Biochemist: Backbone hydrogen bonds must be paid for by shedding water, and exposed aromatic rings need cover without stranding the charges nearby. How does a minibinder manage both on the strands of this YopX protein domain-containing protein from a Cyclobacteriaceae bacterium?

Target: MTRIFKFKAWDITNKQLKRLGAVTLTKGELKLENHIILQFTGYVDKFGQEIYEDDILLSKGEERSRVVWSEEHNSWRLEQNGELVTLTQVFTQTTMRLCNFYEQDI

Starting binder: MKEINFKMDPGKAYVENDKLILDAIKLKAKNSDKPLPFNIKVLKLKVVEKEGKKYLYLKIKFPDEDGEIREASVLEELQ

This is the structural model for those sequences.
């Protein structure tokens, strides 16, 4: 089975979330000045929406969580109230993707 | 340390006017029928040139079957 990699970019200057497409790579690397690169996690929510790095999920019980990469655990985790919780496909299929962290007001 | 052999499909990626045009890329293990985990982080994705040809270079961090964190690099010629 294949693992799919794709990316979004948060444009810091224009405050826009964009699909990473036709971009000029600095010295051939996946970098854009004044952008934050966000990786597709491989997970989907209950409506089949693709979950990217730093997306905000709404779970049962109205709790909101941020999807992060944990360097400590070398895994995708949910950040809830300052704590990191294990992320699984079974769990994400009970959630709804609301937005990306950088898209939030203030 | 056991080397894991990956095959990358760069999809329709290409270089035009110093821009890398990228969509989804796909990775699979050459020597395993097991699905790759979701807990893989891309460390680098870049274009390299070797002997007049362009390649897509991917570096990842992933857990092996024993849970040990490994890095791997994959190189695939761009069409």

Structural biologist: Binder strands 3, 4 and 5 pair with the target's backbone around V23, F5 and L30, respectively. Binder I25, L27, I40, V42 and L58 gather around target F5, while binder K41 and K61 form salt bridges with target E53 and E71. The structures are computed, and every effect on binding is a model's judgment of the interface, not a measurement.

Biochemist: The starting design is our reference, then. What does the first trial, K19R, K41L and L45A, do?

Structural biologist: Computed binding goes down. On strand 3, R19 touches target T24 as lysine did. On strand 5, L41 lies against target W69 and W76 but gives up the E53 salt bridge, and A45 no longer reaches target F7. Either loss could matter.

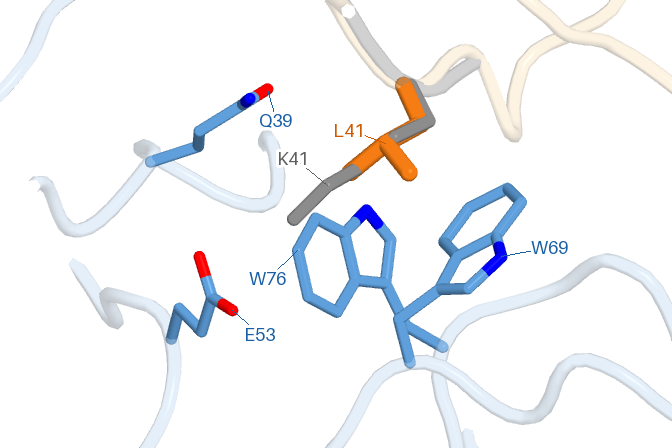
K41L is shown with target Q39, E53, W69 and W76; in close-ups, old side chains are gray, new ones orange and target residues blue. Only one of the repeated predictions is pictured each time, with dashes for its possible hydrogen bonds; the description keeps to bonds found in a majority of the models.

Biochemist: What about K41A with L45S?

Structural biologist: Predicted affinity is much lower, and the binder cannot be placed reliably. Alanine cannot pair with target E53, and serine offers little hydrophobic surface to target F7 and L30, though those explanations rest on the old contacts alone.

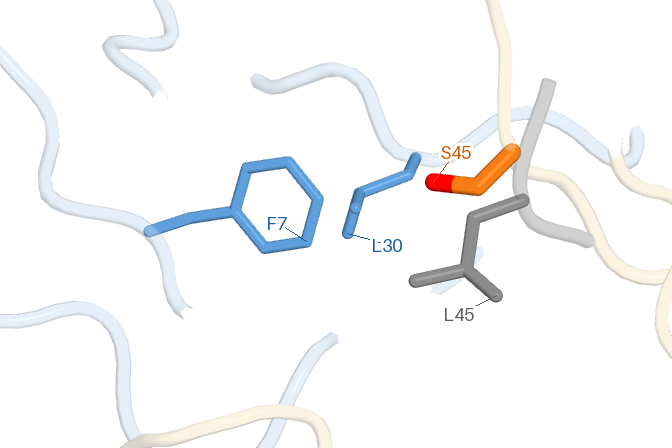
L45S is shown with target F7 and L30.

Biochemist: And L27F, V42I and L58I, which are all hydrophobic swaps?

Structural biologist: They are predicted to weaken binding greatly. F27 on strand 4 still meets target F5, but I42 on strand 5 loses its packing against target Q39, and I58 on strand 6 leaves F5. This cluster seems sensitive to shape as well as hydrophobicity.

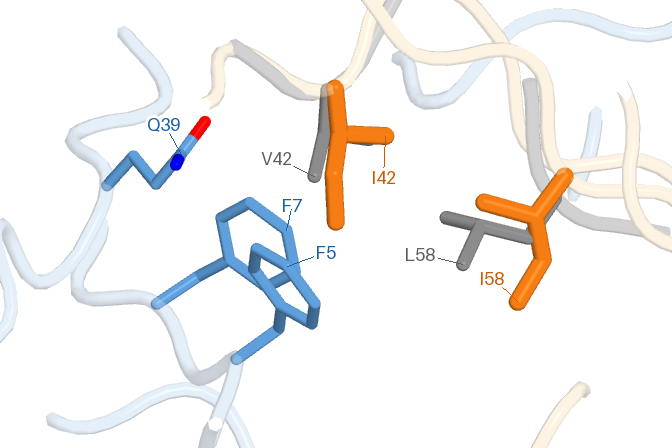
V42I and L58I appear with target F5, F7 and Q39.

Biochemist: How do L27T, K28Y and F38P fare?

Structural biologist: That is a far poorer predicted binder, with no dependable placement. Threonine offers target F5 less hydrophobic surface, and proline may distort the loop where F38 made backbone hydrogen bonds to target R3 and W76. K28, on strand 4, only grazed the target.

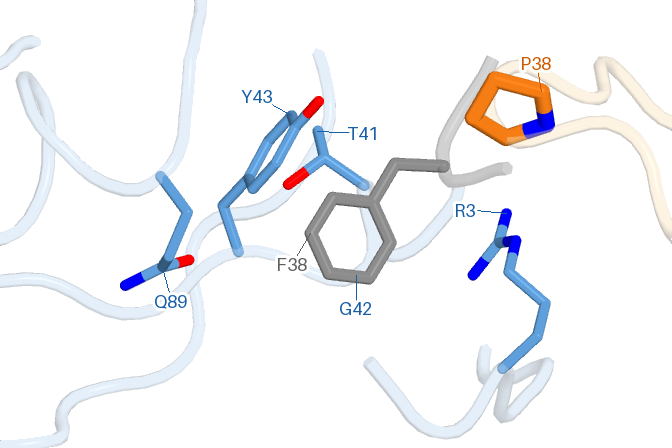
F38P is drawn beside target R3, T41, G42, Y43 and Q89.

Biochemist: What happens with the loop edits D18N, A24E and L36I?

Structural biologist: Computed binding goes up, making this the reference. D18 hardly reached the target, whereas N18 pairs backbones with target L25. E24 keeps alanine's contact with target K6, adds a salt bridge to it and touches target I4. I36 stays against target R3. The new polar bonds plausibly help, but their effects cannot be separated.

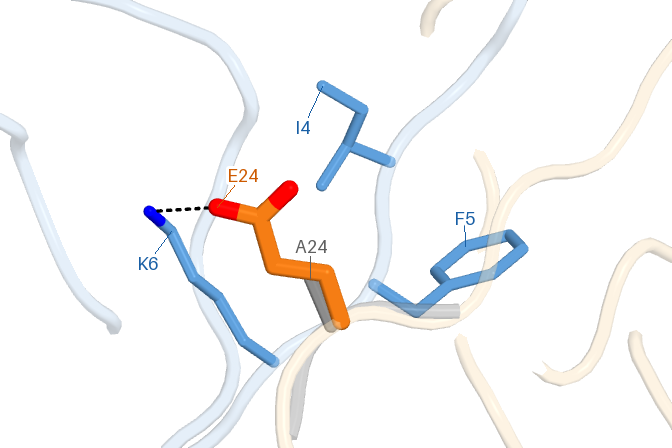
A24E is shown with target I4, F5 and K6.

Biochemist: Then A29P and F38Q on that background?

Structural biologist: Predicted affinity is higher, and both edits join the reference. P29 on strand 4 only brushes target M1, as alanine did. Q38 retains the backbone bond to target R3 but sheds the ring's contacts with target G42 and Y43. Elsewhere, binder N18 adds a hydrogen bond to target L25, and binder L22 meets target L20. The contacts at the edited positions don't explain the gain.

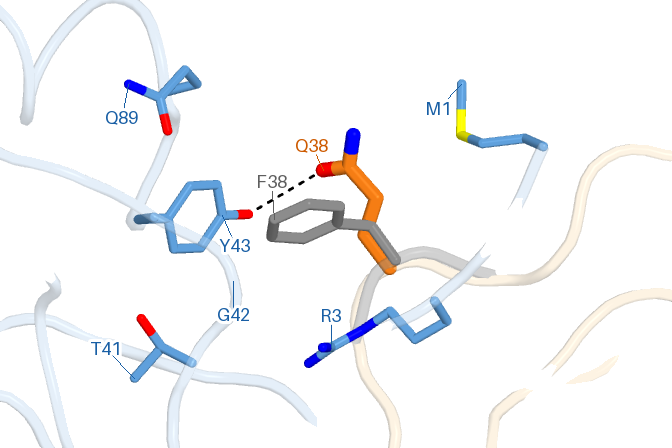
F38Q appears with target M1, R3, T41, G42, Y43 and Q89.

Biochemist: What do K46Y and I69L do?

Structural biologist: They are predicted to weaken binding. On strand 5, K46 formed a salt bridge with target E29, while neutral tyrosine rests against target G28 instead. L69 on strand 7 preserves the contact with target N74, so the lost charge pair is the likelier cause.

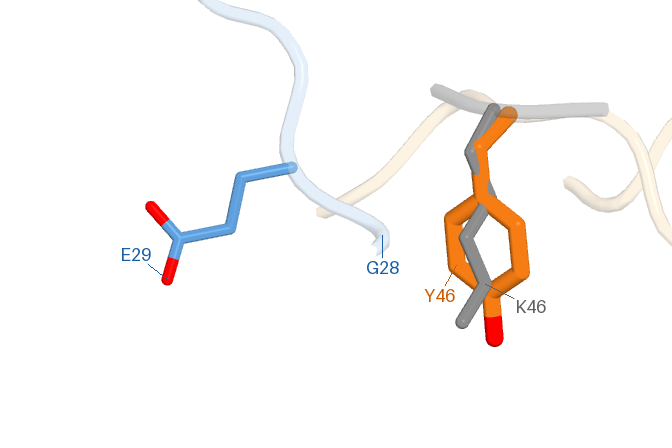
K46Y is drawn with target G28 and E29.

Biochemist: And N18K, E24M and I25W?

Structural biologist: Computed binding drops sharply. K18 loses asparagine's hydrogen bonds to target L25, and M24 touches target K6 without a charge to pair with it. W25 on strand 4 keeps its backbone bond and packing with target F5. The missing polar bonds are reasonable suspects, though tryptophan's bulk may contribute.

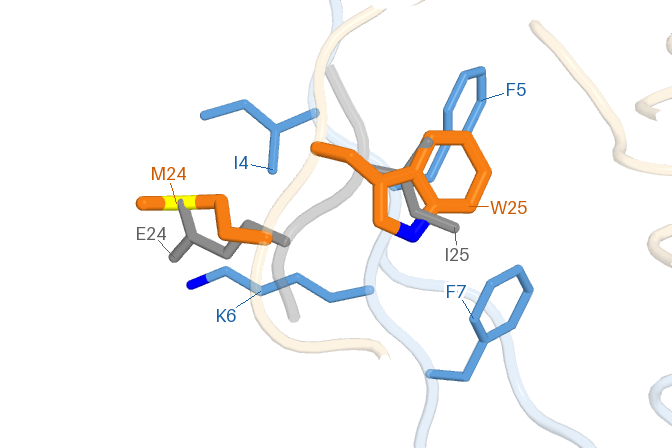
I25W and E24M are shown with target I4, F5, K6 and F7.

Biochemist: How about K28M, K44R and K46H?

Structural biologist: The result is a poorer predicted binder. M28 gains contact with target T2, but on strand 5, R44 and H46 both turn from salt bridges with target E29 to contacts with target G28. Binder V47 also loses its backbone bond to G28. Arginine's positive charge evidently doesn't guarantee lysine's pairing.

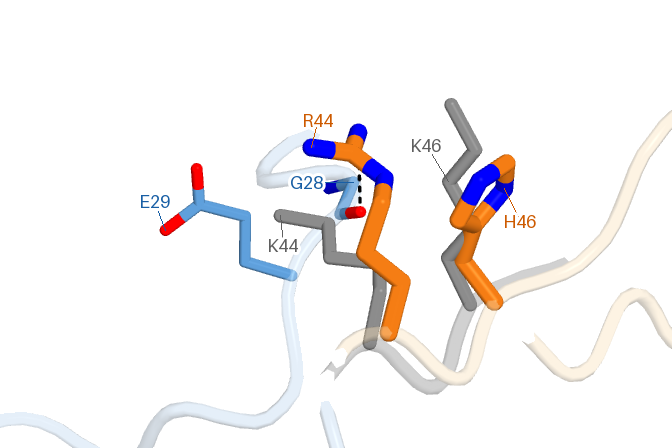
K46H and K44R appear with target G28 and E29.

Biochemist: What comes of L20G, I36V and P37H?

Structural biologist: Predicted affinity is far lower, and the binder sits differently. On strand 3, L20 paired backbones with target V23 and lay against target V23 and L25; glycine keeps none of that, perhaps because it lacks a side chain and loosens strands. In the loop, V36 loses target M1 and R3, although H37 meets R3.

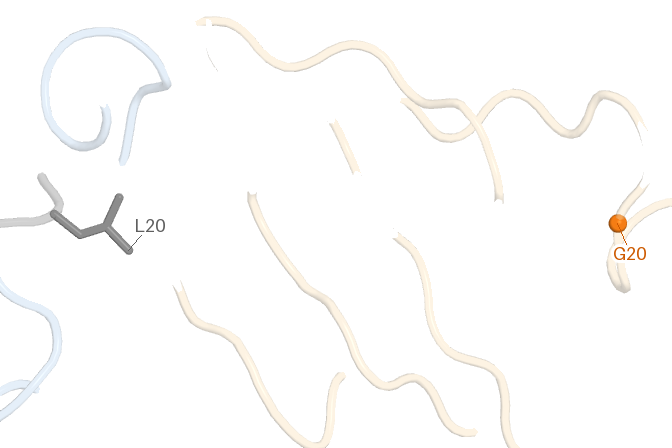
L20G is shown with the old binder laid onto the new pose, where no target residue is near enough to draw.

Biochemist: And I36L with K44E?

Structural biologist: Computed binding goes down. L36 keeps target R3 but lets go of target M1. E44 makes no lasting contact where lysine paired with target E29, as one might expect of an acid placed near another acid.

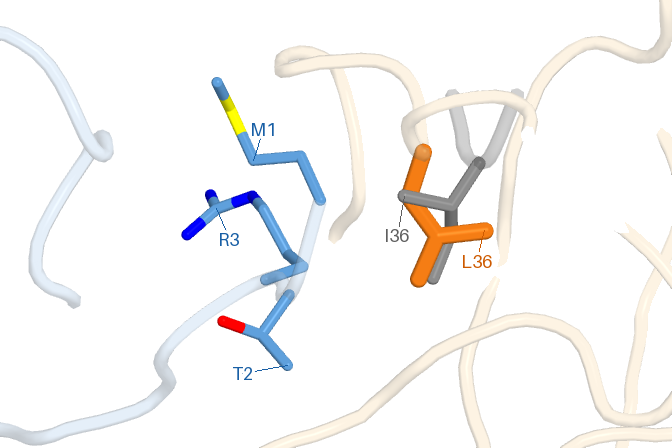
I36L is drawn with target M1, T2 and R3.

Biochemist: What do K7E, L27I and D33A give?

Structural biologist: A better predicted binder, which becomes the reference. Position 7 on strand 1 and position 33 in a loop stay clear of the target. I27 keeps leucine's backbone bond to target R3 and contact with target F5. Binder K26 shifts from target T2 to I4, and binder I40 regains target R3. Isoleucine's branching suits strands and may help, but the contacts leave the cause open.

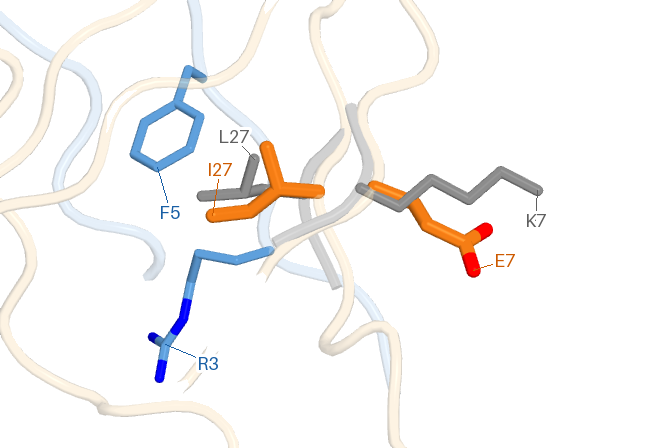
L27I and K7E are shown with target R3 and F5.

Biochemist: How does the trial with L22I and K44V go?

Structural biologist: Predicted affinity is lower. In its loop, I22 holds the backbone bond to target G21 but no longer touches target L20. Valine at 44 cannot form the salt bridge with target E29, and binder N18 also loses some of its hold on target L25.

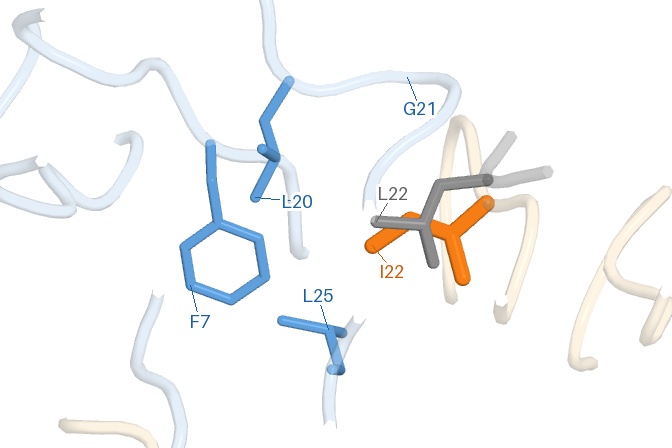
L22I appears with target F7, L20, G21 and L25.

Biochemist: And K19M, K41D and F62I?

Structural biologist: These are predicted to weaken binding severely. M19 extends its contact from target V23 to A22 and T24, and position 62 on strand 6 remains off the interface. D41 loses target E53 and W76 and brings a negative charge close to target E71. That repulsion, together with the lost salt bridge, is a plausible cause.

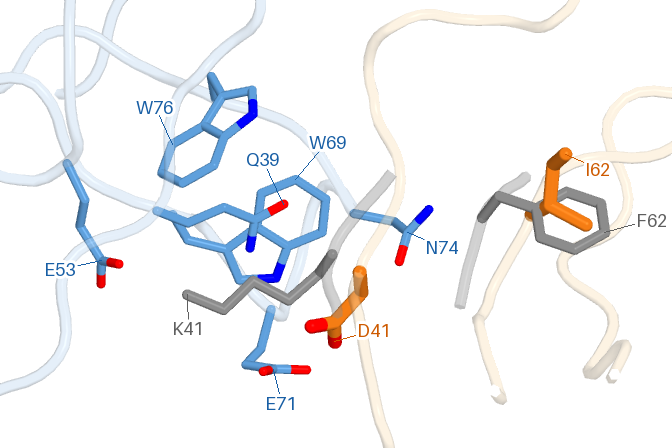
K41D and F62I are drawn with target Q39, E53, W69, E71, N74 and W76.

Biochemist: What about I27Y, I40A and V42K?

Structural biologist: Computed binding falls steeply. Y27 loses target F5 and its backbone bond to target R3. A40, in the loop, still touches F5 but with a much smaller side chain, and K42 leaves F5, putting a charge beside target F7. Poorer cover for these aromatic rings probably costs the design.

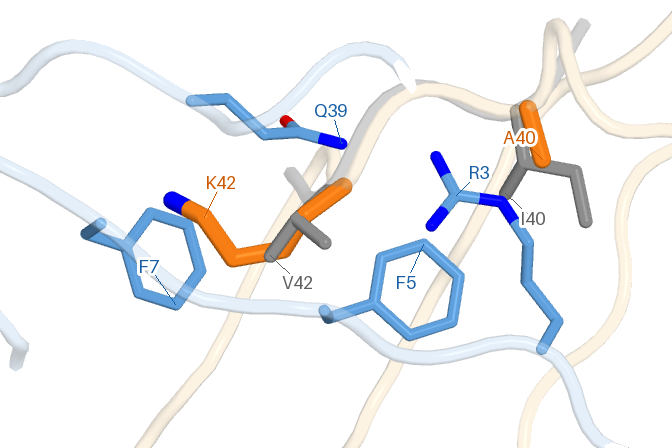
I40A and V42K are shown with target R3, F5, F7 and Q39.

Biochemist: And K26E with F62M?

Structural biologist: This is a much poorer predicted binder. On strand 4, E26 trades lysine's contact with target I4 for a hydrogen bond to target T2, while M62 stays off the target. Binder V15 and N18 stop resting against target L25. The local changes don't readily explain so large a drop.

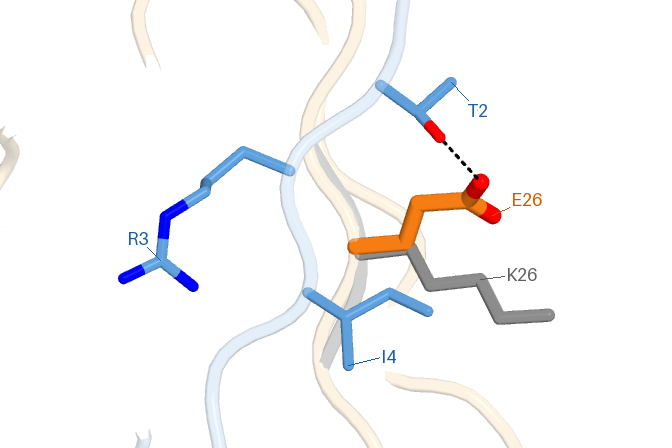
K26E appears with target T2, R3 and I4.

Biochemist: Which design comes out best overall?

Structural biologist: The reference carrying K7E, D18N, A24E, L27I, A29P, D33A, L36I and F38Q. Its predicted affinity is far higher than the starting design's, and its interface is modelled with confidence.

Final binder: MKEINFEMDPGKAYVENNKLILDEIKIKPKNSAKPIPQNIKVLKLKVVEKEGKKYLYLKIKFPDEDGEIREASVLEELQ

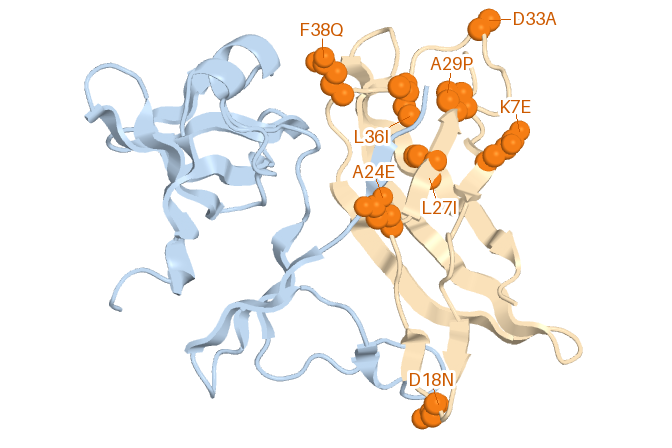
The final complex shows the target in pale blue, the binder in pale orange and side chains that differ from the start as orange spheres.

Biochemist: So what does this target want from a binder?

Structural biologist: Every trial combines edits, so preferences at single positions are inferences. The predictions favor extended backbone pairing: binder N18, L20 and L22 along target L25, V23 and G21, binder I25 and I27 along target F5 and R3, and binder V47 at target G28. They favor well-fitted aliphatic side chains around target F5, from binder I25, I27, I40, V42 and L58, plus leucine at binder 20 and 45 and isoleucine at 36. Binder 38 can do without an aromatic ring.

Around that core they favor complementary charges: binder E24 for target K6, binder K41 for target E53, binder K44 and K46 for target E29, and binder K61 for target E71. The changes to avoid in the binder are acids at 26, 41 or 44, aromatic or charged side chains in the cluster around target F5, and very small residues at 20, 40 or 45.